# Side-chain replacements in a minibinder against riboflavin synthase

Target, bacterial riboflavin synthase: MFTGIVEDRGSITRIESVGEVVELEIEVREGLAGEVKVGDSIALNGCCLTVTSTGGGHVCFQAVPETLERTALGTRKVGDRVNVERALRADARLDGHIVQGHVDGTGVVEEIRRVGDDVRLRIRCGSEVGRLLVPKGSVAVDGVSLTVIDPDTDSFWVTLIPHTLSVTTLGKLRPGDAVNLEGDVLGKYVQRYLERLRD

Starting binder: SREAQELFRFGMFVAEEPGDDLMELEIVLHSIAKVFEDEPDVAIEALERLVASPKVMESQKRVISARIAETRRNQ

All structures and effects on binding described here are predicted by computation rather than measured.

## S31→H

With the starting binder as the reference, S31→H is predicted to destabilize the complex greatly. S31, in binder helix 2, hydrogen-bonds to target D184 and rests against L186. With histidine, the binder cannot be placed reliably on the target. The rigid ring may be unable to fit here while keeping that hydrogen bond.

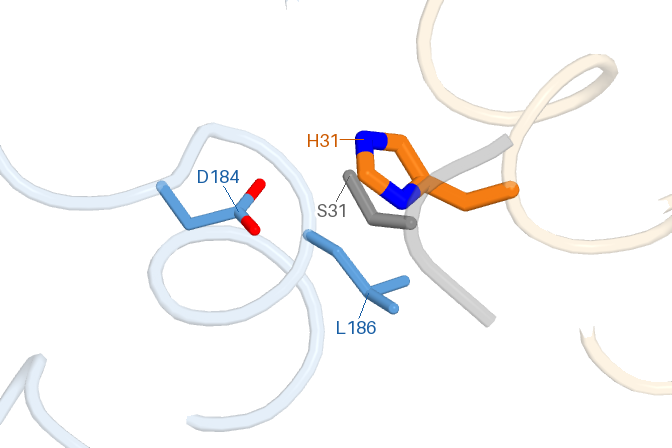
Binder S31→H beside target D184 and L186, with the old side chain gray, the new one orange and target residues blue. In every panel, a dashed line is a polar contact in that particular model; the text counts only contacts that most of the models share.

## R9→V + F13→Q

Predicted affinity decreases sharply with R9→V + F13→Q, both in helix 1. Binder R9 only grazes target Y193, whereas F13 lies against R192, Y193 and R196 on a target helix. The candidate has no dependable bound structure. Losing the broad phenyl surface seems the likelier cause, although the pair does not isolate it.

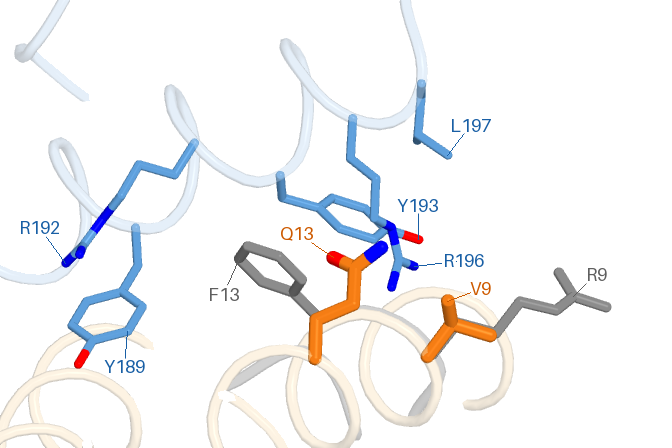
R9→V + F13→Q, overlaid on the reference pose, near target R192, Y193 and R196.

## F10→L + R72→K

The candidate F10→L + R72→K is predicted to destabilize the complex. Binder F10, in helix 1, nestles among target L186, Y189, V190 and Y193. Leucine keeps only V190 and Y193, although binder F13 now reaches Y189. Position 72, in helix 4, makes no lasting target contact with either side chain. Leucine is hydrophobic, but probably too small to cover the whole patch.

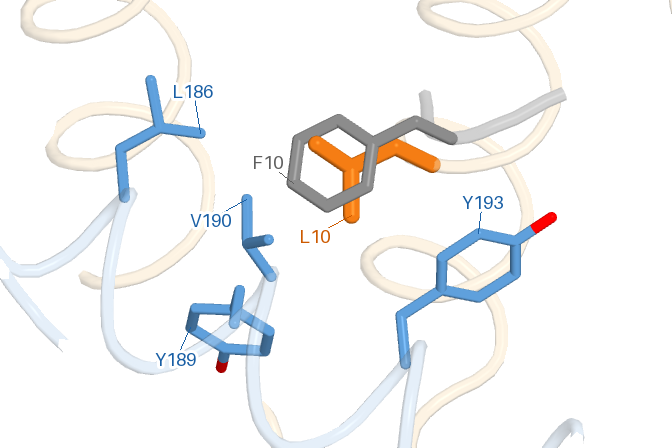
F10→L among target L186, Y189, V190 and Y193.

## R9→N + M57→R

R9→N + M57→R leaves predicted affinity essentially unchanged, and the pair is not kept. Binder N9 brushes target Y193 just as arginine does, and loop position 57 has no persistent target contact before or after. These positions seem to tolerate changes in charge because they contribute little to the interface.

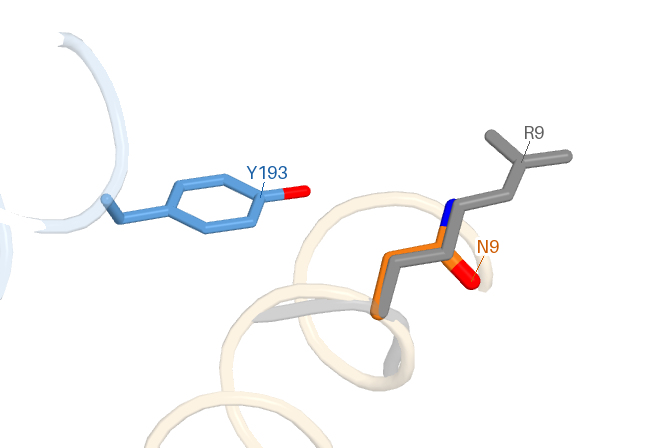
R9→N beside target Y193.

## F10→A + E17→R

A large decrease in predicted affinity follows F10→A + E17→R. In the reference, E17 of binder helix 1 leans on target Y189 and forms a salt bridge with R192. Arginine would put like charges together, while alanine at 10 removes the ring covering the hydrophobic patch. Either could be costly, but the candidate's placement is too uncertain to show its contacts.

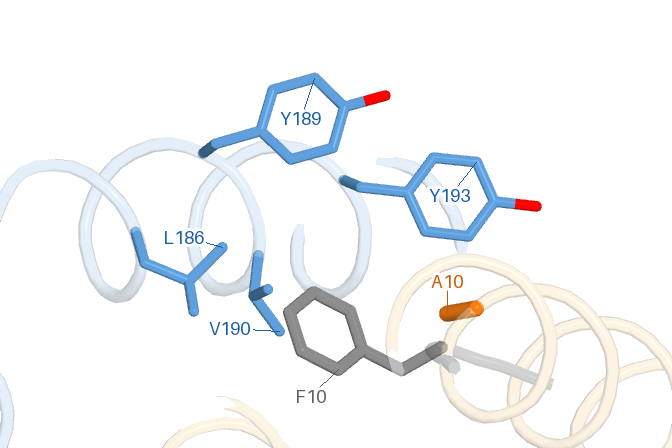
F10→A with target L186, Y189, V190 and Y193.

## F10→I + F13→Y

Together, F10→I + F13→Y are predicted to destabilize the complex severely. Both binder phenylalanines lie along the target helix bearing Y193, and no reliable bound arrangement emerges once they are replaced. Isoleucine branches close to the backbone and lacks a flat face; tyrosine adds a hydroxyl that needs water or a polar partner. Either mismatch could be responsible.

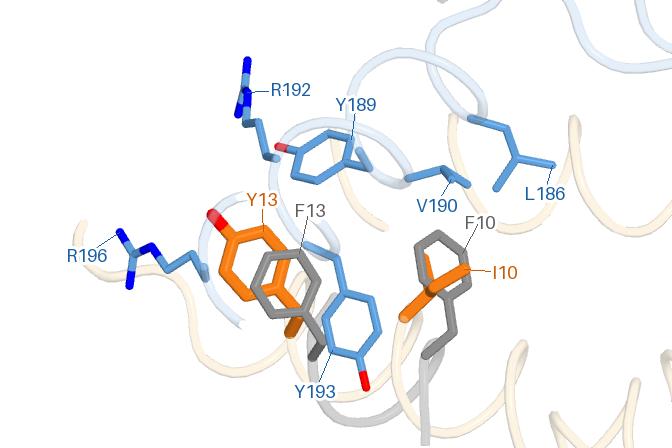
F10→I + F13→Y along target L186, Y189, V190, R192, Y193 and R196.

## I27→V

Predicted affinity increases with I27→V, in helix 2. Binder I27 touches target M1, I98 and V185; valine, one carbon smaller, keeps I98 and V185. Elsewhere, binder E16 gains a salt bridge with target R196, and binder H30 settles against target L94. The smaller side chain may let the binder seat itself differently. This candidate becomes the reference.

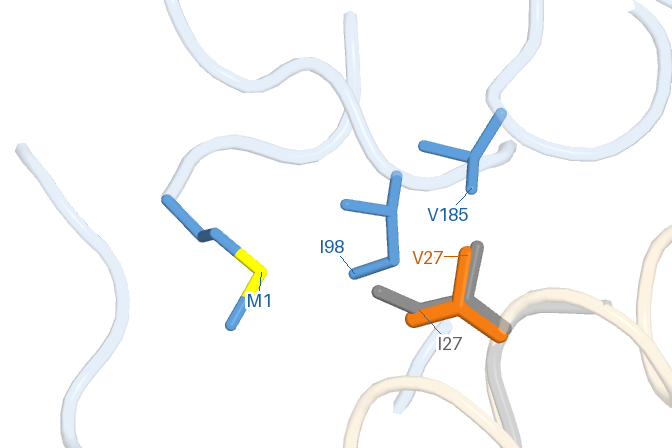
I27→V near target M1, I98 and V185.

## F10→W + S31→P

For F10→W + S31→P, predicted affinity decreases steeply, and the binder has no well-defined position on the target. Proline removes the hydroxyl that bonds to target D184 and tends to disrupt a helix. Tryptophan may be too bulky for the space binder F10 occupies. Their separate effects are unknown.

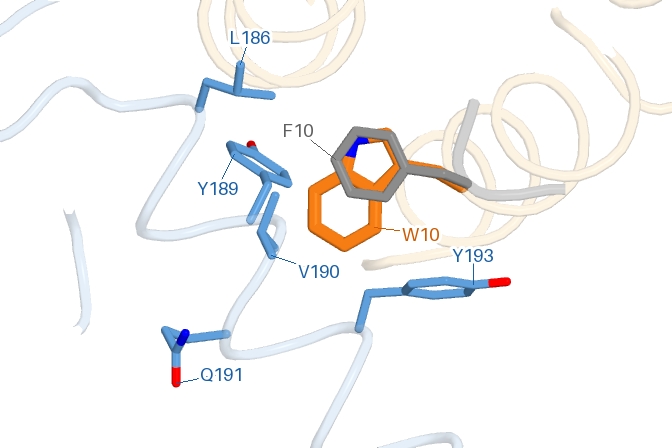
F10→W, overlaid on the reference pose, among target L186, Y189, V190 and Y193.

## V14→A + V28→A

The pair V14→A + V28→A is predicted to destabilize the complex strongly. Binder V14 in helix 1 and V28 in helix 2 both press against target Y189, and the alanine candidate yields no trustworthy bound model. Alanine suits helices, but its methyl group probably leaves empty space around the tyrosine ring.

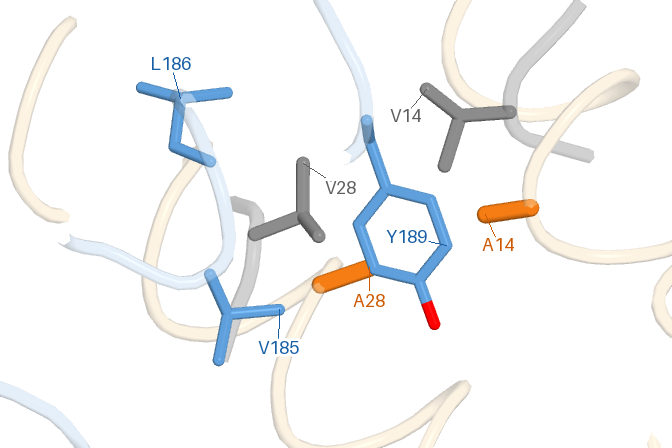
V14→A + V28→A near target V185, L186 and Y189.

## E24→V

On its own, E24→V greatly decreases predicted affinity. E24, in binder helix 2, both lies against target Y189 and hydrogen-bonds to it. With valine, the bound arrangement is uncertain. A short, nonpolar side chain cannot supply that hydrogen bond, which plausibly contributes to the loss.

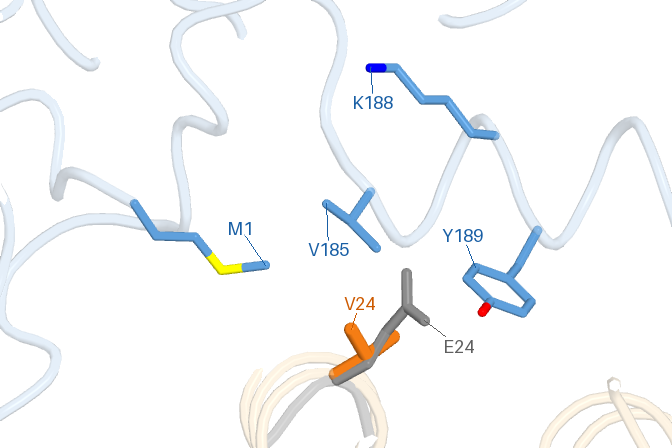
E24→V with target M1, V185, K188 and Y189.

## E24→R

E24→R is predicted to destabilize the complex by a wide margin. Arginine hardly meets target Y189 and loses the hydrogen bond to it, and the salt bridge from binder E16 to target R196 disappears. Repulsion from nearby target K188 may contribute. Taken with valine, this suggests that the position needs glutamate's ability to accept a hydrogen bond, for which length alone is no substitute.

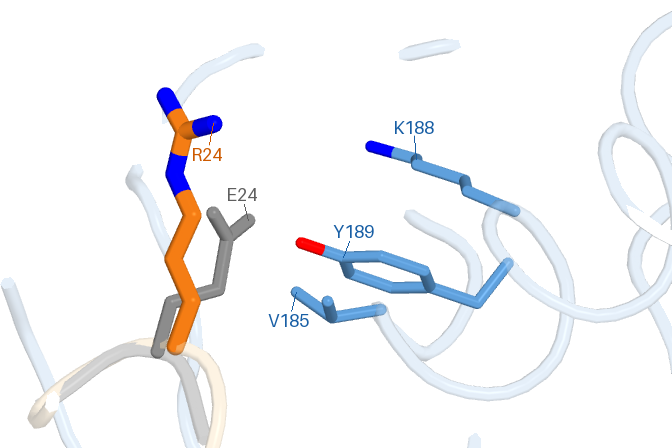
E24→R beside target V185, K188 and Y189.

## V14→I

With V14→I, predicted affinity decreases sharply. Binder I14 still contacts target Y189, as valine does, so the contacts do not explain the result. The extra carbon may strain the fit around the ring. Even a chemically conservative replacement can carry a large predicted cost.

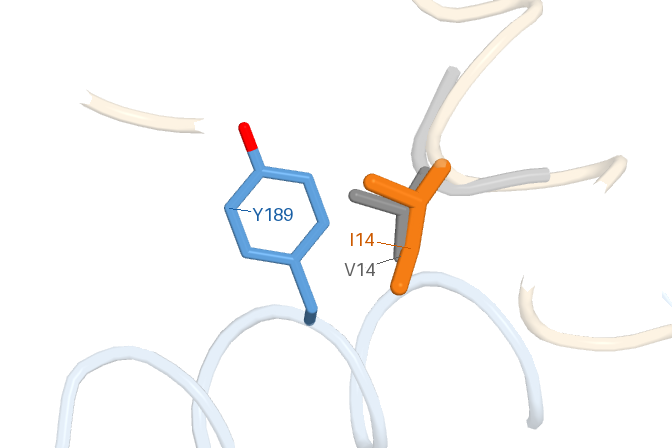
V14→I against target Y189.

## P18→V + H30→K

The candidate P18→V + H30→K is predicted to stabilize the complex. In binder helix 1, P18 has no sustained target contact, whereas V18 joins the side chains around target Y189. In helix 2, K30 keeps histidine's contact with target L94 but hydrogen-bonds to the backbone of L94 instead of G96. Binder K34 also comes against target G137.

Valine may bury more of the tyrosine, and flexible lysine is well suited to reaching a loop's backbone carbonyls. Neither can be credited alone, and both enter the new reference.

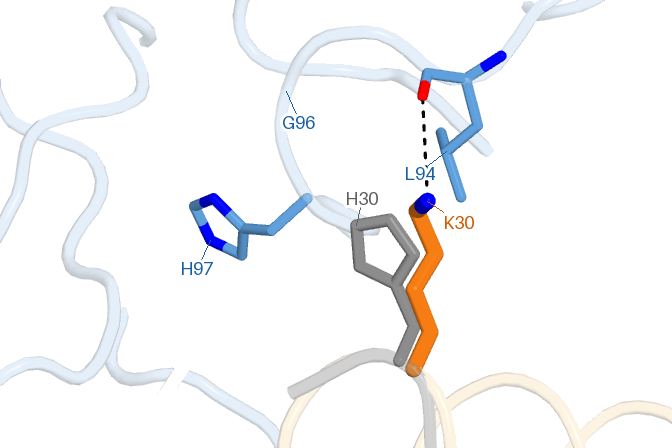
H30→K beside target L94, G96 and H97.

## V27→I + E37→R

An increase in predicted affinity accompanies V27→I + E37→R. Binder loop residue E37 has no regular partner on the target, but R37 lies along target K136 and hydrogen-bonds to its backbone. Binder I27 keeps target I98, regains M1 and gives up V185. Binder K34 trades its packing against target G137 and S138 for a hydrogen bond to S138.

Since valine was favored at 27 earlier, arginine is a plausible source of the gain, though it is not tested alone and the surrounding sequence has changed. The reference now carries both replacements.

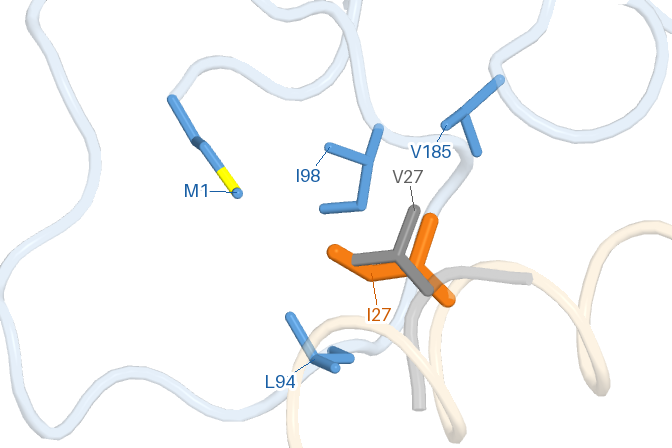
V27→I among target M1, L94, I98 and V185.

## F10→K

The replacement F10→K is predicted to destabilize the complex. Binder K10 retains contact with target Y193 but loses L186, Y189 and V190. Lysine's carbon chain can lie along an aromatic ring, yet its narrow shape and charged tip seem poorly matched to the rest of this nonpolar patch.

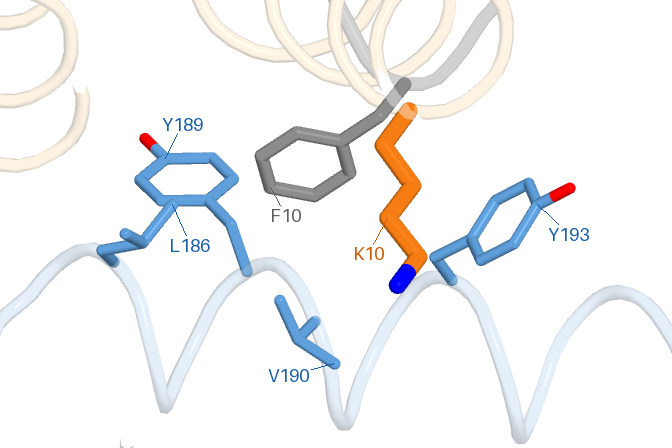
F10→K with target L186, Y189, V190 and Y193.

## I27→V + S31→Q

Predicted affinity holds about level with I27→V + S31→Q, so the reference stands. Binder V27 keeps target I98 and loses M1. Binder Q31 preserves the hydrogen bond to target D184 and the contact with L186, while also resting against D184 and bonding to S138. Gains and losses may cancel. Because glutamine can fit here, size alone is unlikely to explain the histidine result.

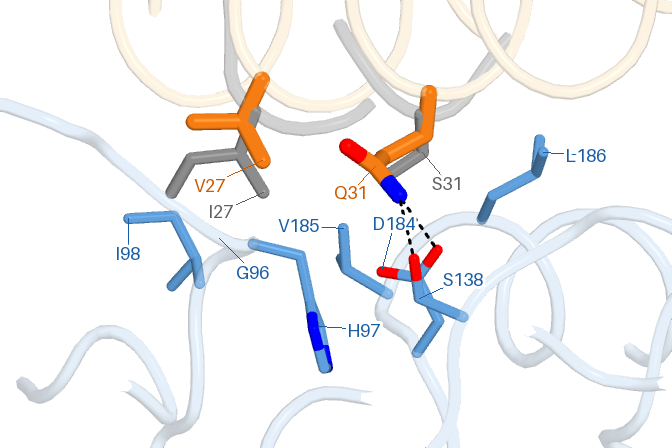
I27→V + S31→Q near target I98, S138, D184 and L186.

## E26→Q

E26→Q makes no appreciable difference to predicted affinity and is not carried forward. E26, in binder helix 2, touches target L94, whereas glutamine makes no consistent target contact. Neither the negative charge nor this contact appears to matter much.

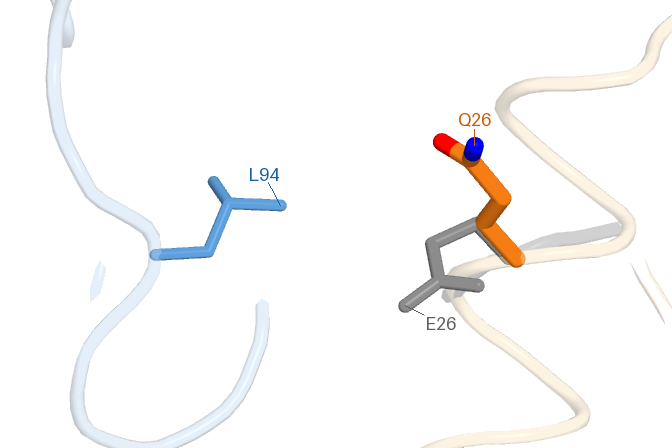
E26→Q beside target L94.

## The highest-ranked design

The best design of the series differs from the start by P18→V + H30→K + E37→R. Its predicted affinity is far higher, and its interface is modelled with confidence.

Its sequence is: SREAQELFRFGMFVAEEVGDDLMELEIVLKSIAKVFRDEPDVAIEALERLVASPKVMESQKRVISARIAETRRNQ

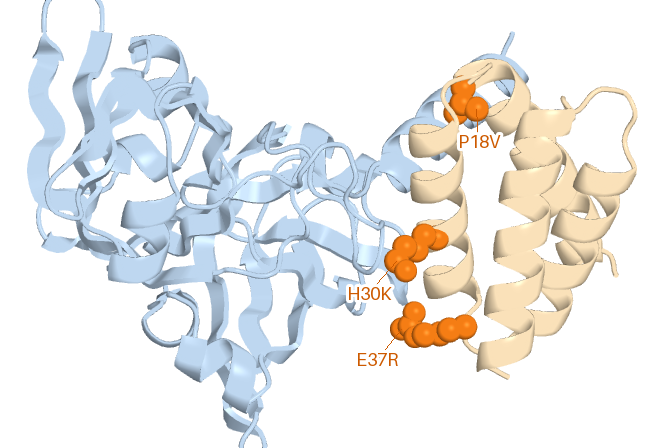
The final complex, with the target pale blue, the binder pale orange, and binder V18, K30 and R37 as orange spheres.

## What this target wants from a binder

The predictions favor a close fit around target Y189. Binder V14, V18 and V28 supply compact hydrophobic surfaces, and E24 supplies a hydrogen bond. Along the same target helix, phenylalanine is favored at binder positions 10 and 13, though the evidence for 13 comes only from paired replacements. Acidic binder E16 and E17 meet target R196 and R192.

Toward the target's loops and strands, the favored design offers hydrogen-bond donors: K30 to the backbone of target L94, S31 to D184, K34 to S138 and T147, and R37 to the backbone of K136. Binder D38 adds a salt bridge to K136. Position 27 takes isoleucine or valine against target I98, and glutamine is tolerated at 31 alongside V27. Binder positions 9, 26 and 57 also show some freedom.

The predictions disfavor smaller or charged side chains at binder position 10, isoleucine at 14, alanines at 14 and 28 together, valine or arginine at 24, and histidine at 31. Overall, they favor preserving the shape and hydrogen bonding around target Y189 while extending contacts from binder positions that otherwise sit idle.